A binder at this site faced a mixed chemical problem. The target's helices placed oily leucines, methionines and valines right beside arginines and acidic residues, so covering the nonpolar surface also meant accommodating charges that would otherwise sit in water. The target was an antitoxin VbhA domain-containing protein from Polyangiaceae, possibly just one domain of it, and the binder was a nanobody.

Target sequence: MRSKTETVAGLRRMLNEMLAARERGESAPRLSRTQGYMDGYMRALLDSGQVTRQELLEIVAVERARVSGPATAEIHPASLSA

Starting nanobody: QVQLQESGGGLVQAGGSLRLSCAASGNIESGSLMGWYRQAPGKEREFVAGIVRSGEAVYADSVKGRFTISRDNAKNTVYLQMNSLKPEDTAVYYCAVQEEFLFRVFEERNYWGQGTQVTVSS

Residues are numbered sequentially along each chain, without an antibody numbering scheme, and CDR1, CDR2 and CDR3 are the nanobody's binding loops. All structures and outcomes here were computed, so they are plausible predictions that no experiment has checked. Each variant was made from, and compared with, the best design so far, called the incumbent. Edits always refer to the binder.

## Variant 1: CDR3

R104G+F106L was predicted to weaken binding. Position 104 hydrogen-bonded to target D39 through its backbone, and glycine kept that bond. Leucine at 106 retained most of phenylalanine's contacts but no longer reached target L19, while binder S30 lost its hydrogen bonds to target Q54. Glycine may have made the loop too flexible, though the two edits could not be separated.

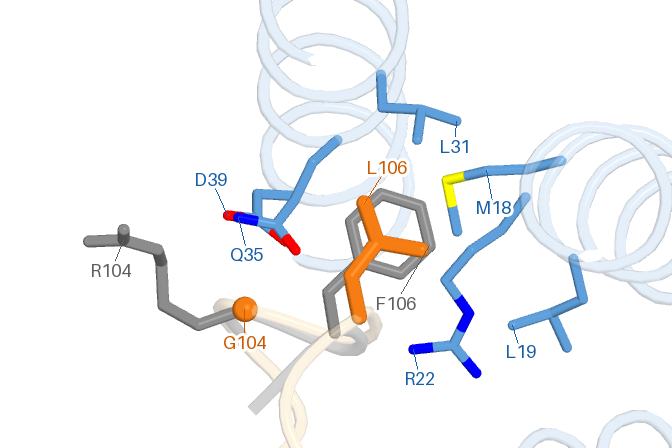
R104G and F106L near target M18, L19, R22, L31, Q35 and D39, with old side chains in gray, new ones in orange and target residues in blue. Only one of the repeated predictions is pictured each time, with dashes for its possible hydrogen bonds; some don't hold up in repeat predictions, and the text doesn't count them.

## Variant 2: CDR2 and CDR3

E56S+F106L ranked below the incumbent. In CDR2, E56 had formed salt bridges with target R12 and R66 and rested against target V62; the short, neutral serine made no lasting contact. L106 again fell short of target L19. Leaving the arginines without their acidic partner was a plausible cost.

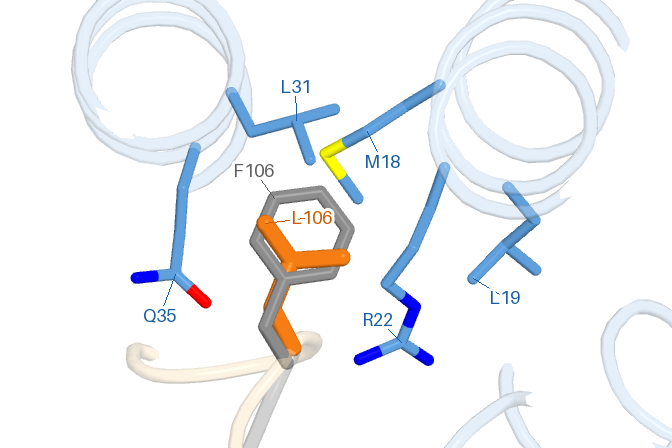
F106L among target M18, L19, R22, L31 and Q35.

## Variant 3: CDR1 and CDR2

L33I+V52D was predicted to destabilize the complex severely, and the binder could not be placed reliably. L33 had lain against target A61, and V52 against target E58 and V62. Aspartate would have brought a negative charge beside a glutamate and a nonpolar side chain, an unfavorable setting, although isoleucine's different branching may also have mattered.

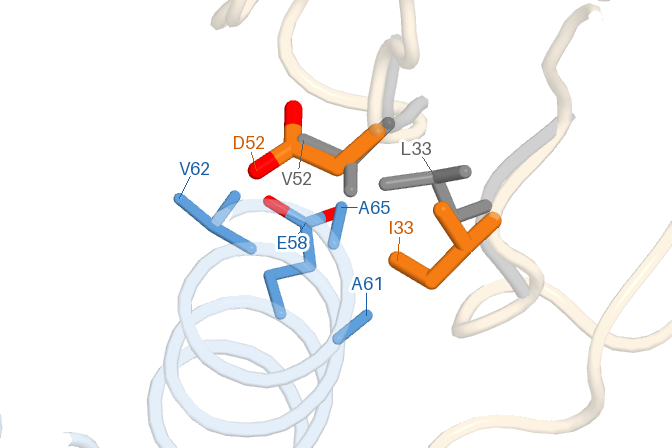
L33I and V52D overlaid on the incumbent's pose, with target E58, A61, V62 and A65.

## Variant 4: CDR1

E29Q+S32A was predicted to strengthen binding and became the incumbent. Neither original residue had held a steady contact. Q29 now leaned on target L57, while A32 stayed out of contact. A neutral amide may have suited the leucine better than a carboxylate, but A32 could have contributed indirectly. The gain came despite binder F106 losing its backbone hydrogen bond to target Q35.

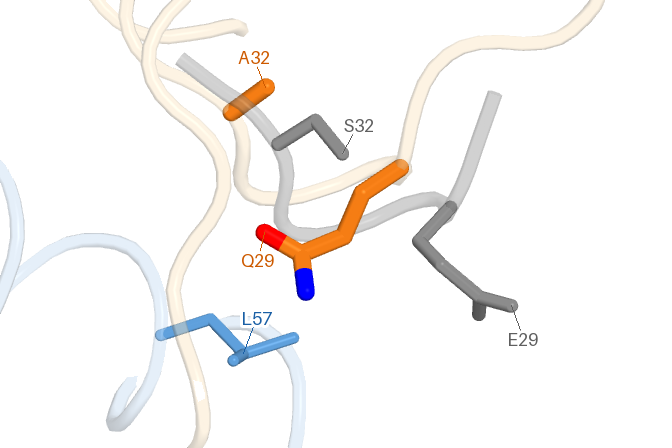
E29Q and S32A with target L57.

## Variant 5: CDR3

With L102Q+F106V, predicted binding weakened. L102 had nestled against target R53, L56 and L57, whereas the polar glutamine found no stable partner. Valine at 106 touched only target R22, giving up M18, L19, L31 and Q35. Both edits removed nonpolar packing, and new contacts from binder F103 to target R53 and L57 apparently did not compensate.

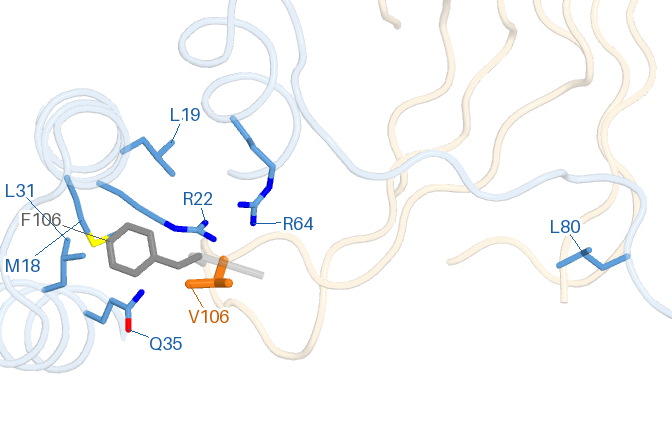
F106V with target M18, L19, R22, L31, Q35, R64 and L80.

## Variant 6: CDR2 and CDR3

E56S+F106L, this time made on the incumbent carrying Q29 and A32, ranked lower. Serine once more gave up the salt bridges to target R12 and R66. L106 lost target L19 but restored the backbone hydrogen bond to target Q35. The pair had now cost something in two backgrounds, without revealing either edit's share.

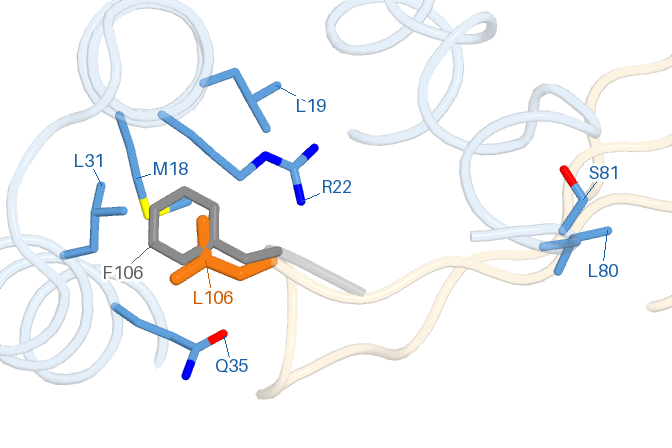
F106L with target M18, L19, R22, L31, Q35, L80 and S81.

## Variant 7: CDR1 and CDR2

G31V+S54Y was predicted to weaken binding sharply, leaving no trustworthy binding geometry. G31 had only grazed target Q54, L57, E58 and A61, while binder S54 had hydrogen-bonded to target E58. Both replacements added bulk close to the same helix, so crowding was a reasonable guess, though it could not be assigned to either.

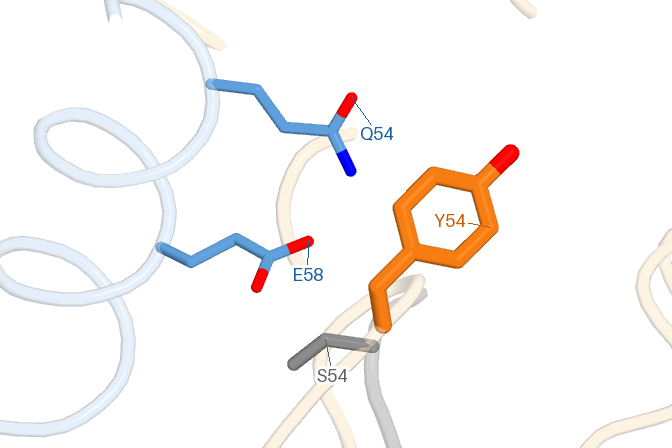
S54Y overlaid on the incumbent's pose, beside target Q54 and E58.

## Variant 8: CDR1 and CDR3

S30I+F106L was predicted to stabilize the complex, and both edits were carried forward. By this point S30 merely brushed target Q54 and E58; isoleucine settled against Q54. L106 gave up target L19 but regained the backbone bond to target Q35, and neighboring binder V105 picked up target L15 and its own backbone bond to Q35.

Leucine at 106 was therefore compatible with an improvement. That suggested, without proving it, that R104G and E56S had been the liabilities in the earlier pairs.

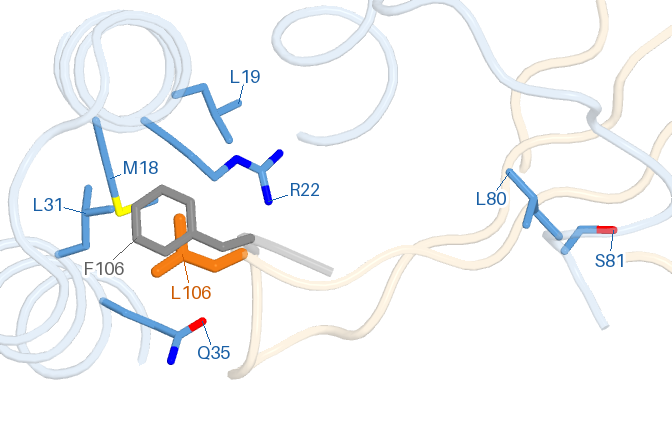
F106L beside target M18, L19, R22, L31, Q35, L80 and S81.

## Variant 9: CDR2 and CDR3

V52H+L102F ranked far lower, with no dependable placement of the binder. Rings replaced aliphatic side chains that had fitted against target E58 and V62, for position 52, and target R53, L56 and L57, for position 102. Either site may have lacked room. Like aspartate earlier, histidine also made position 52 more polar.

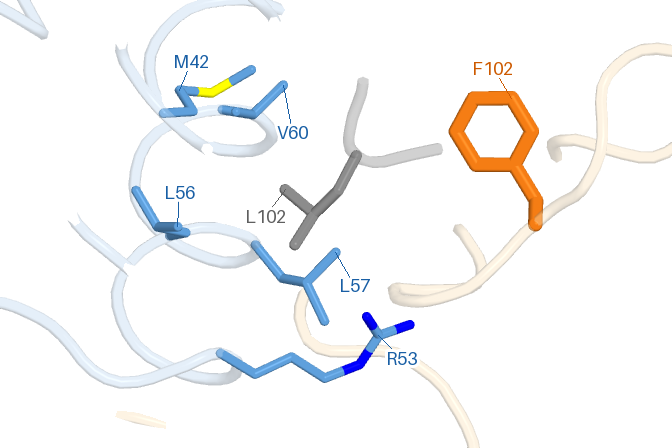
L102F overlaid on the incumbent's pose, with target M42, R53, L56, L57 and V60.

## Variant 10: CDR3

F101I+E107K+E108H was predicted to strengthen binding and took over as the incumbent. F101 had made no steady contact, but I101 reached L80 in the target's tail. K107 also lay against L80, presumably through its hydrocarbon stem, while keeping the backbone bond to target R64. H108 traded glutamate's salt bridges with target R22 and R64 for a hydrogen bond to R64, against which it still packed.

Those salt bridges were thus dispensable in this combination. Covering L80 may have repaid their loss, but no single edit could take the credit.

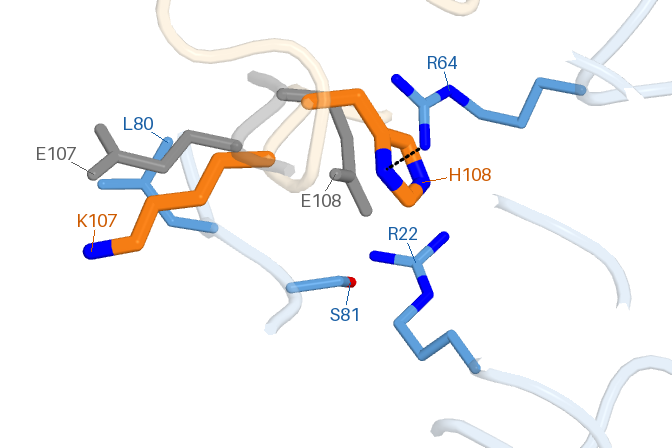
E107K and E108H near target R22, R64, L80 and S81.

## Variant 11: all three loops

I30L+E56R+R109K was predicted to destabilize the complex greatly. L30 kept the contact with target Q54, and K109 lost only a glancing touch on target L80. R56 still met target V62, but it put a positive charge beside target R12 and R66, and the binder shifted. Repulsion was the likeliest explanation, consistent with the losses when serine replaced this glutamate.

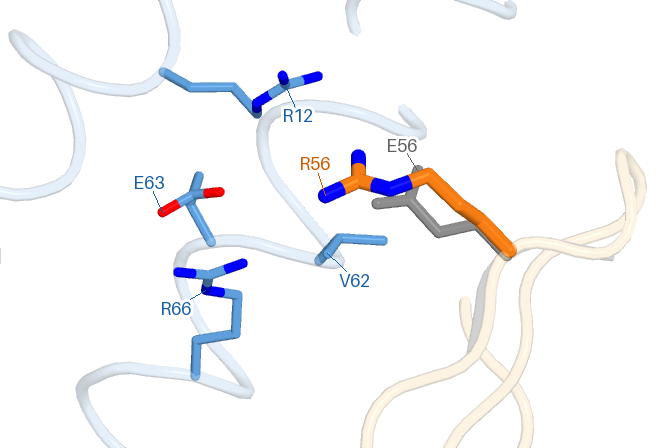
E56R with target R12, V62, E63 and R66.

## Variant 12: CDR3

F103Y+K107H+N110F ranked lower than the incumbent. F103 had sat among target D39, M42, R43 and L46, and tyrosine lost L46. H107 preserved the backbone bond to target R64 but let go of L80. F110 found no partner where asparagine had skimmed the target's tail. Reduced packing on the leucines may have accounted for the drop.

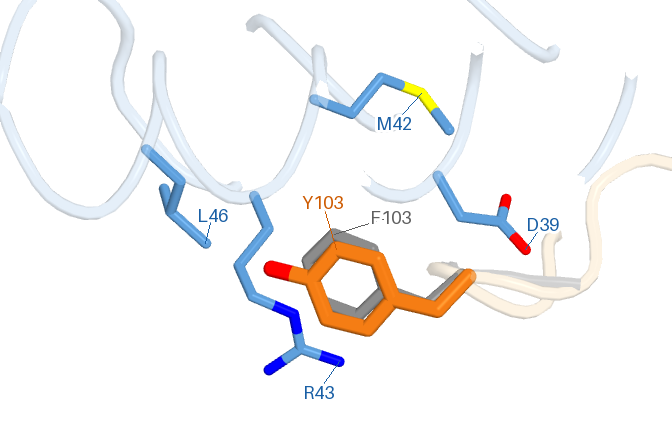
F103Y among target D39, M42, R43 and L46.

## Variant 13: CDR2 and CDR3

R53W+H108S was predicted to weaken binding. Binder position 53 kept its backbone hydrogen bond to target E58, but tryptophan added no contact and removed a positive charge near that acid. S108 still touched target R64 without hydrogen-bonding to it. Elsewhere, binder F103 lost target L46 and binder V105 lost its bond to target Q35, hinting that CDR3 was less well seated.

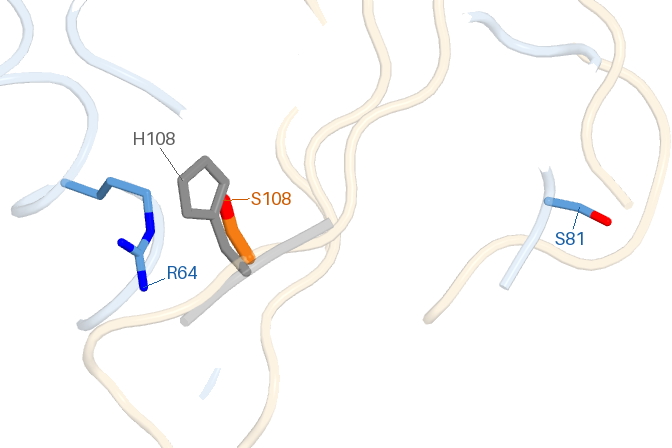
H108S with target R64 and S81.

## Variant 14: CDR2 and CDR3

The complex was predicted to be less stable with V52A+K107E. Alanine still touched target E58 but fell short of V62, and binder R53 lost its backbone bond to E58. Restoring glutamate at 107 kept the backbone bond to target R64 but gave up L80, as histidine had. Each edit appeared to uncover a little nonpolar surface.

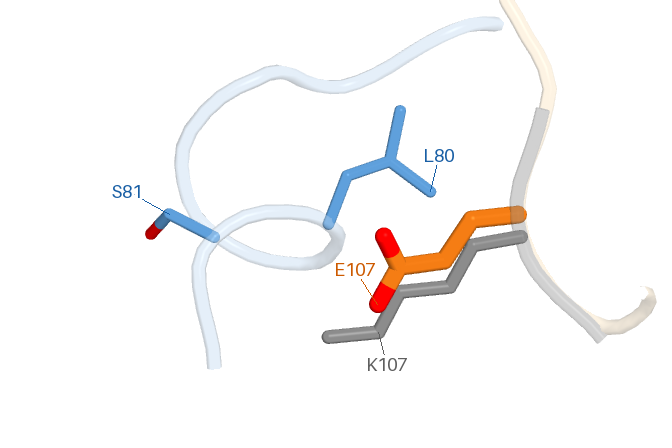
K107E near target L80 and S81.

## Variant 15: CDR1 and CDR3

G31W+E100Y caused a large drop in predicted binding. E100 had rested on target V60 and A61 and formed a salt bridge with R64; tyrosine touched target L57 instead. W31 made no steady contact. The binder moved, and its Q29, I30 and V52 lost target L57, Q54 and V62, respectively. Added bulk, the missing salt bridge or both could have displaced it.

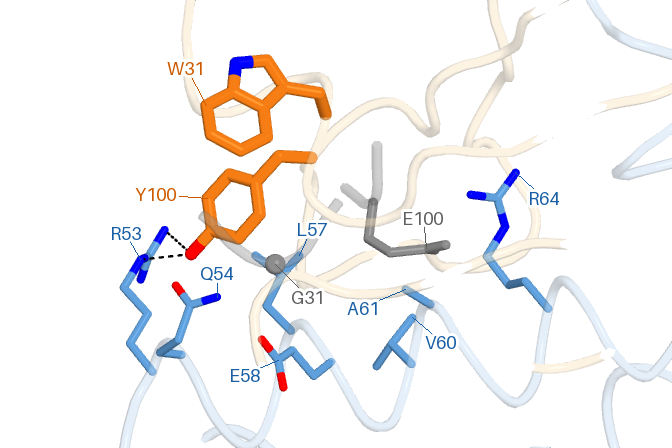
G31W and E100Y with target R53, Q54, L57, E58, V60, A61 and R64.

## Variant 16: CDR2 and CDR3

S54N+F103Y ranked lower. Binder N54 maintained the hydrogen bonds to target E58 and added packing there, although binder R53 lost its bond to that residue. Y103 kept target D39 and R43 but lost M42 and L46. Tyrosine had now missed L46 in two variants, suggesting that its hydroxyl suited this partly nonpolar pocket poorly.

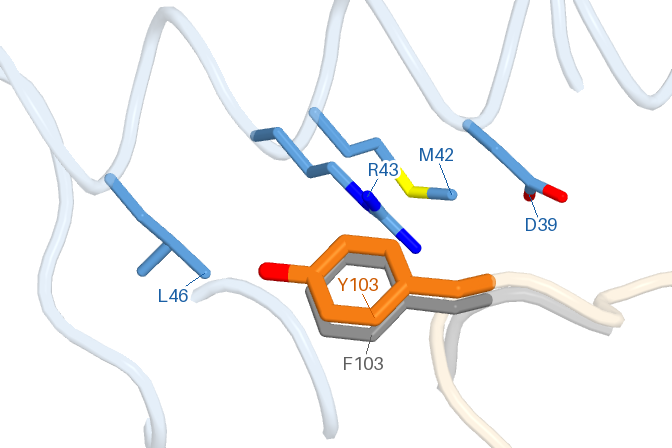
F103Y with target D39, M42, R43 and L46.

## Variant 17: CDR2 and CDR3

V52A+F103M was predicted to weaken binding markedly. A52 again lost target V62, and binder R53 again lost its bond to target E58. M103 touched target D39, M42 and R43 but not L46. The fall was larger than with V52A+K107E, implying that a flexible methionine replaced the flat ring badly, though the contacts alone did not explain its size.

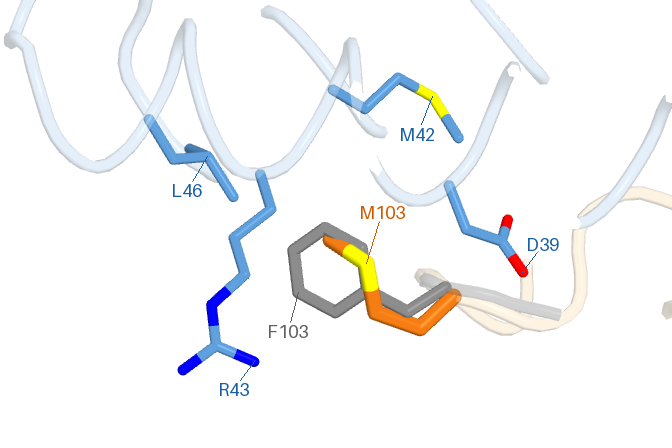
F103M with target D39, M42, R43 and L46.

## Variant 18: CDR1 and CDR3

G31D+F103V ranked far below the incumbent. V103 held only target M42, losing D39, R43 and L46, and binder L102 slipped off target L56. D31 touched target L57, while binder Q29 lost that contact and binder R53 lost its bond to target E58. An underfilled pocket and a new acid near E58 were both plausible causes.

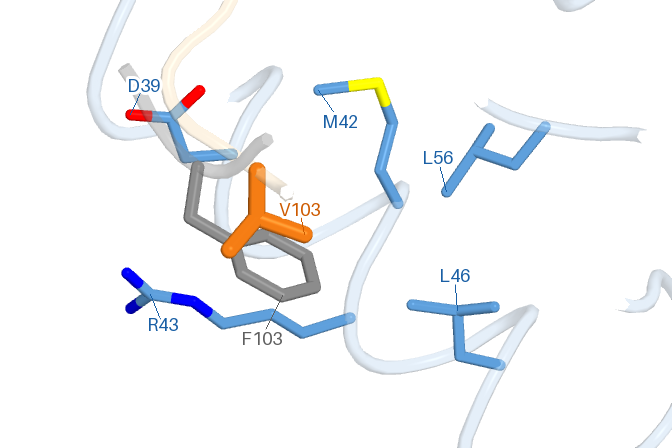
F103V with target D39, M42, R43, L46 and L56.

## What this target wants from a binder

The best design was the incumbent from variant 10, carrying E29Q+S30I+S32A+F101I+F106L+E107K+E108H. It ranked far higher than the start, and its interface was predicted with confidence.

Final nanobody: QVQLQESGGGLVQAGGSLRLSCAASGNIQIGALMGWYRQAPGKEREFVAGIVRSGEAVYADSVKGRFTISRDNAKNTVYLQMNSLKPEDTAVYYCAVQEEILFRVLKHRNYWGQGTQVTVSS

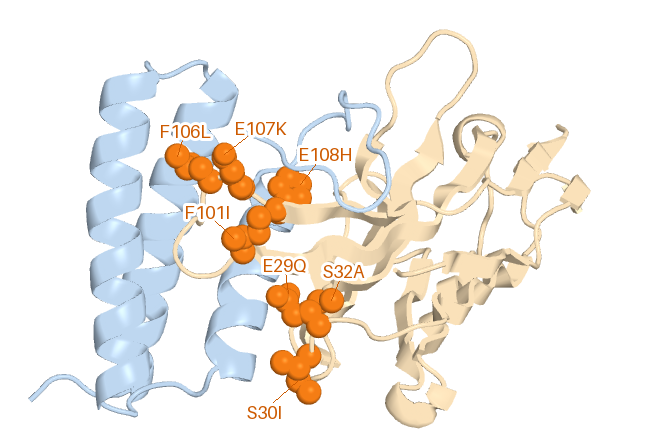
The whole final complex, with the target in pale blue, the binder in pale orange and side chains that differ from the start as orange spheres.

Because every variant combined edits, the preferences at single positions remained inferences. In CDR3, the predictions favored a nonpolar core: leucine at 102 against target L56 and L57, phenylalanine at 103 reaching target M42 and L46, and leucine or phenylalanine at 106 against target M18 and L31. The never-edited V105 added packing, and backbone hydrogen bonds from positions 104 to 107 tied the loop to target R22, Q35, D39 and R64.

Around that core, the predictions favored acids at binder 56, facing target R12 and R66, and at binder 100, facing target R64, while a neutral hydrogen-bonding residue served at 108. Valine at 52 and serine at 54 suited the helix bearing target E58 and V62. At the rim, the improved designs placed binder Q29 on target L57, I30 on target Q54, and I101 and K107 on target L80.

The predictions argued against a positive charge at binder 56, a polar or ring-bearing side chain at 102, and shrinking 106 to valine. Every variant that replaced binder G31, V52 or F103 ranked lower, making those residues the ones to leave alone.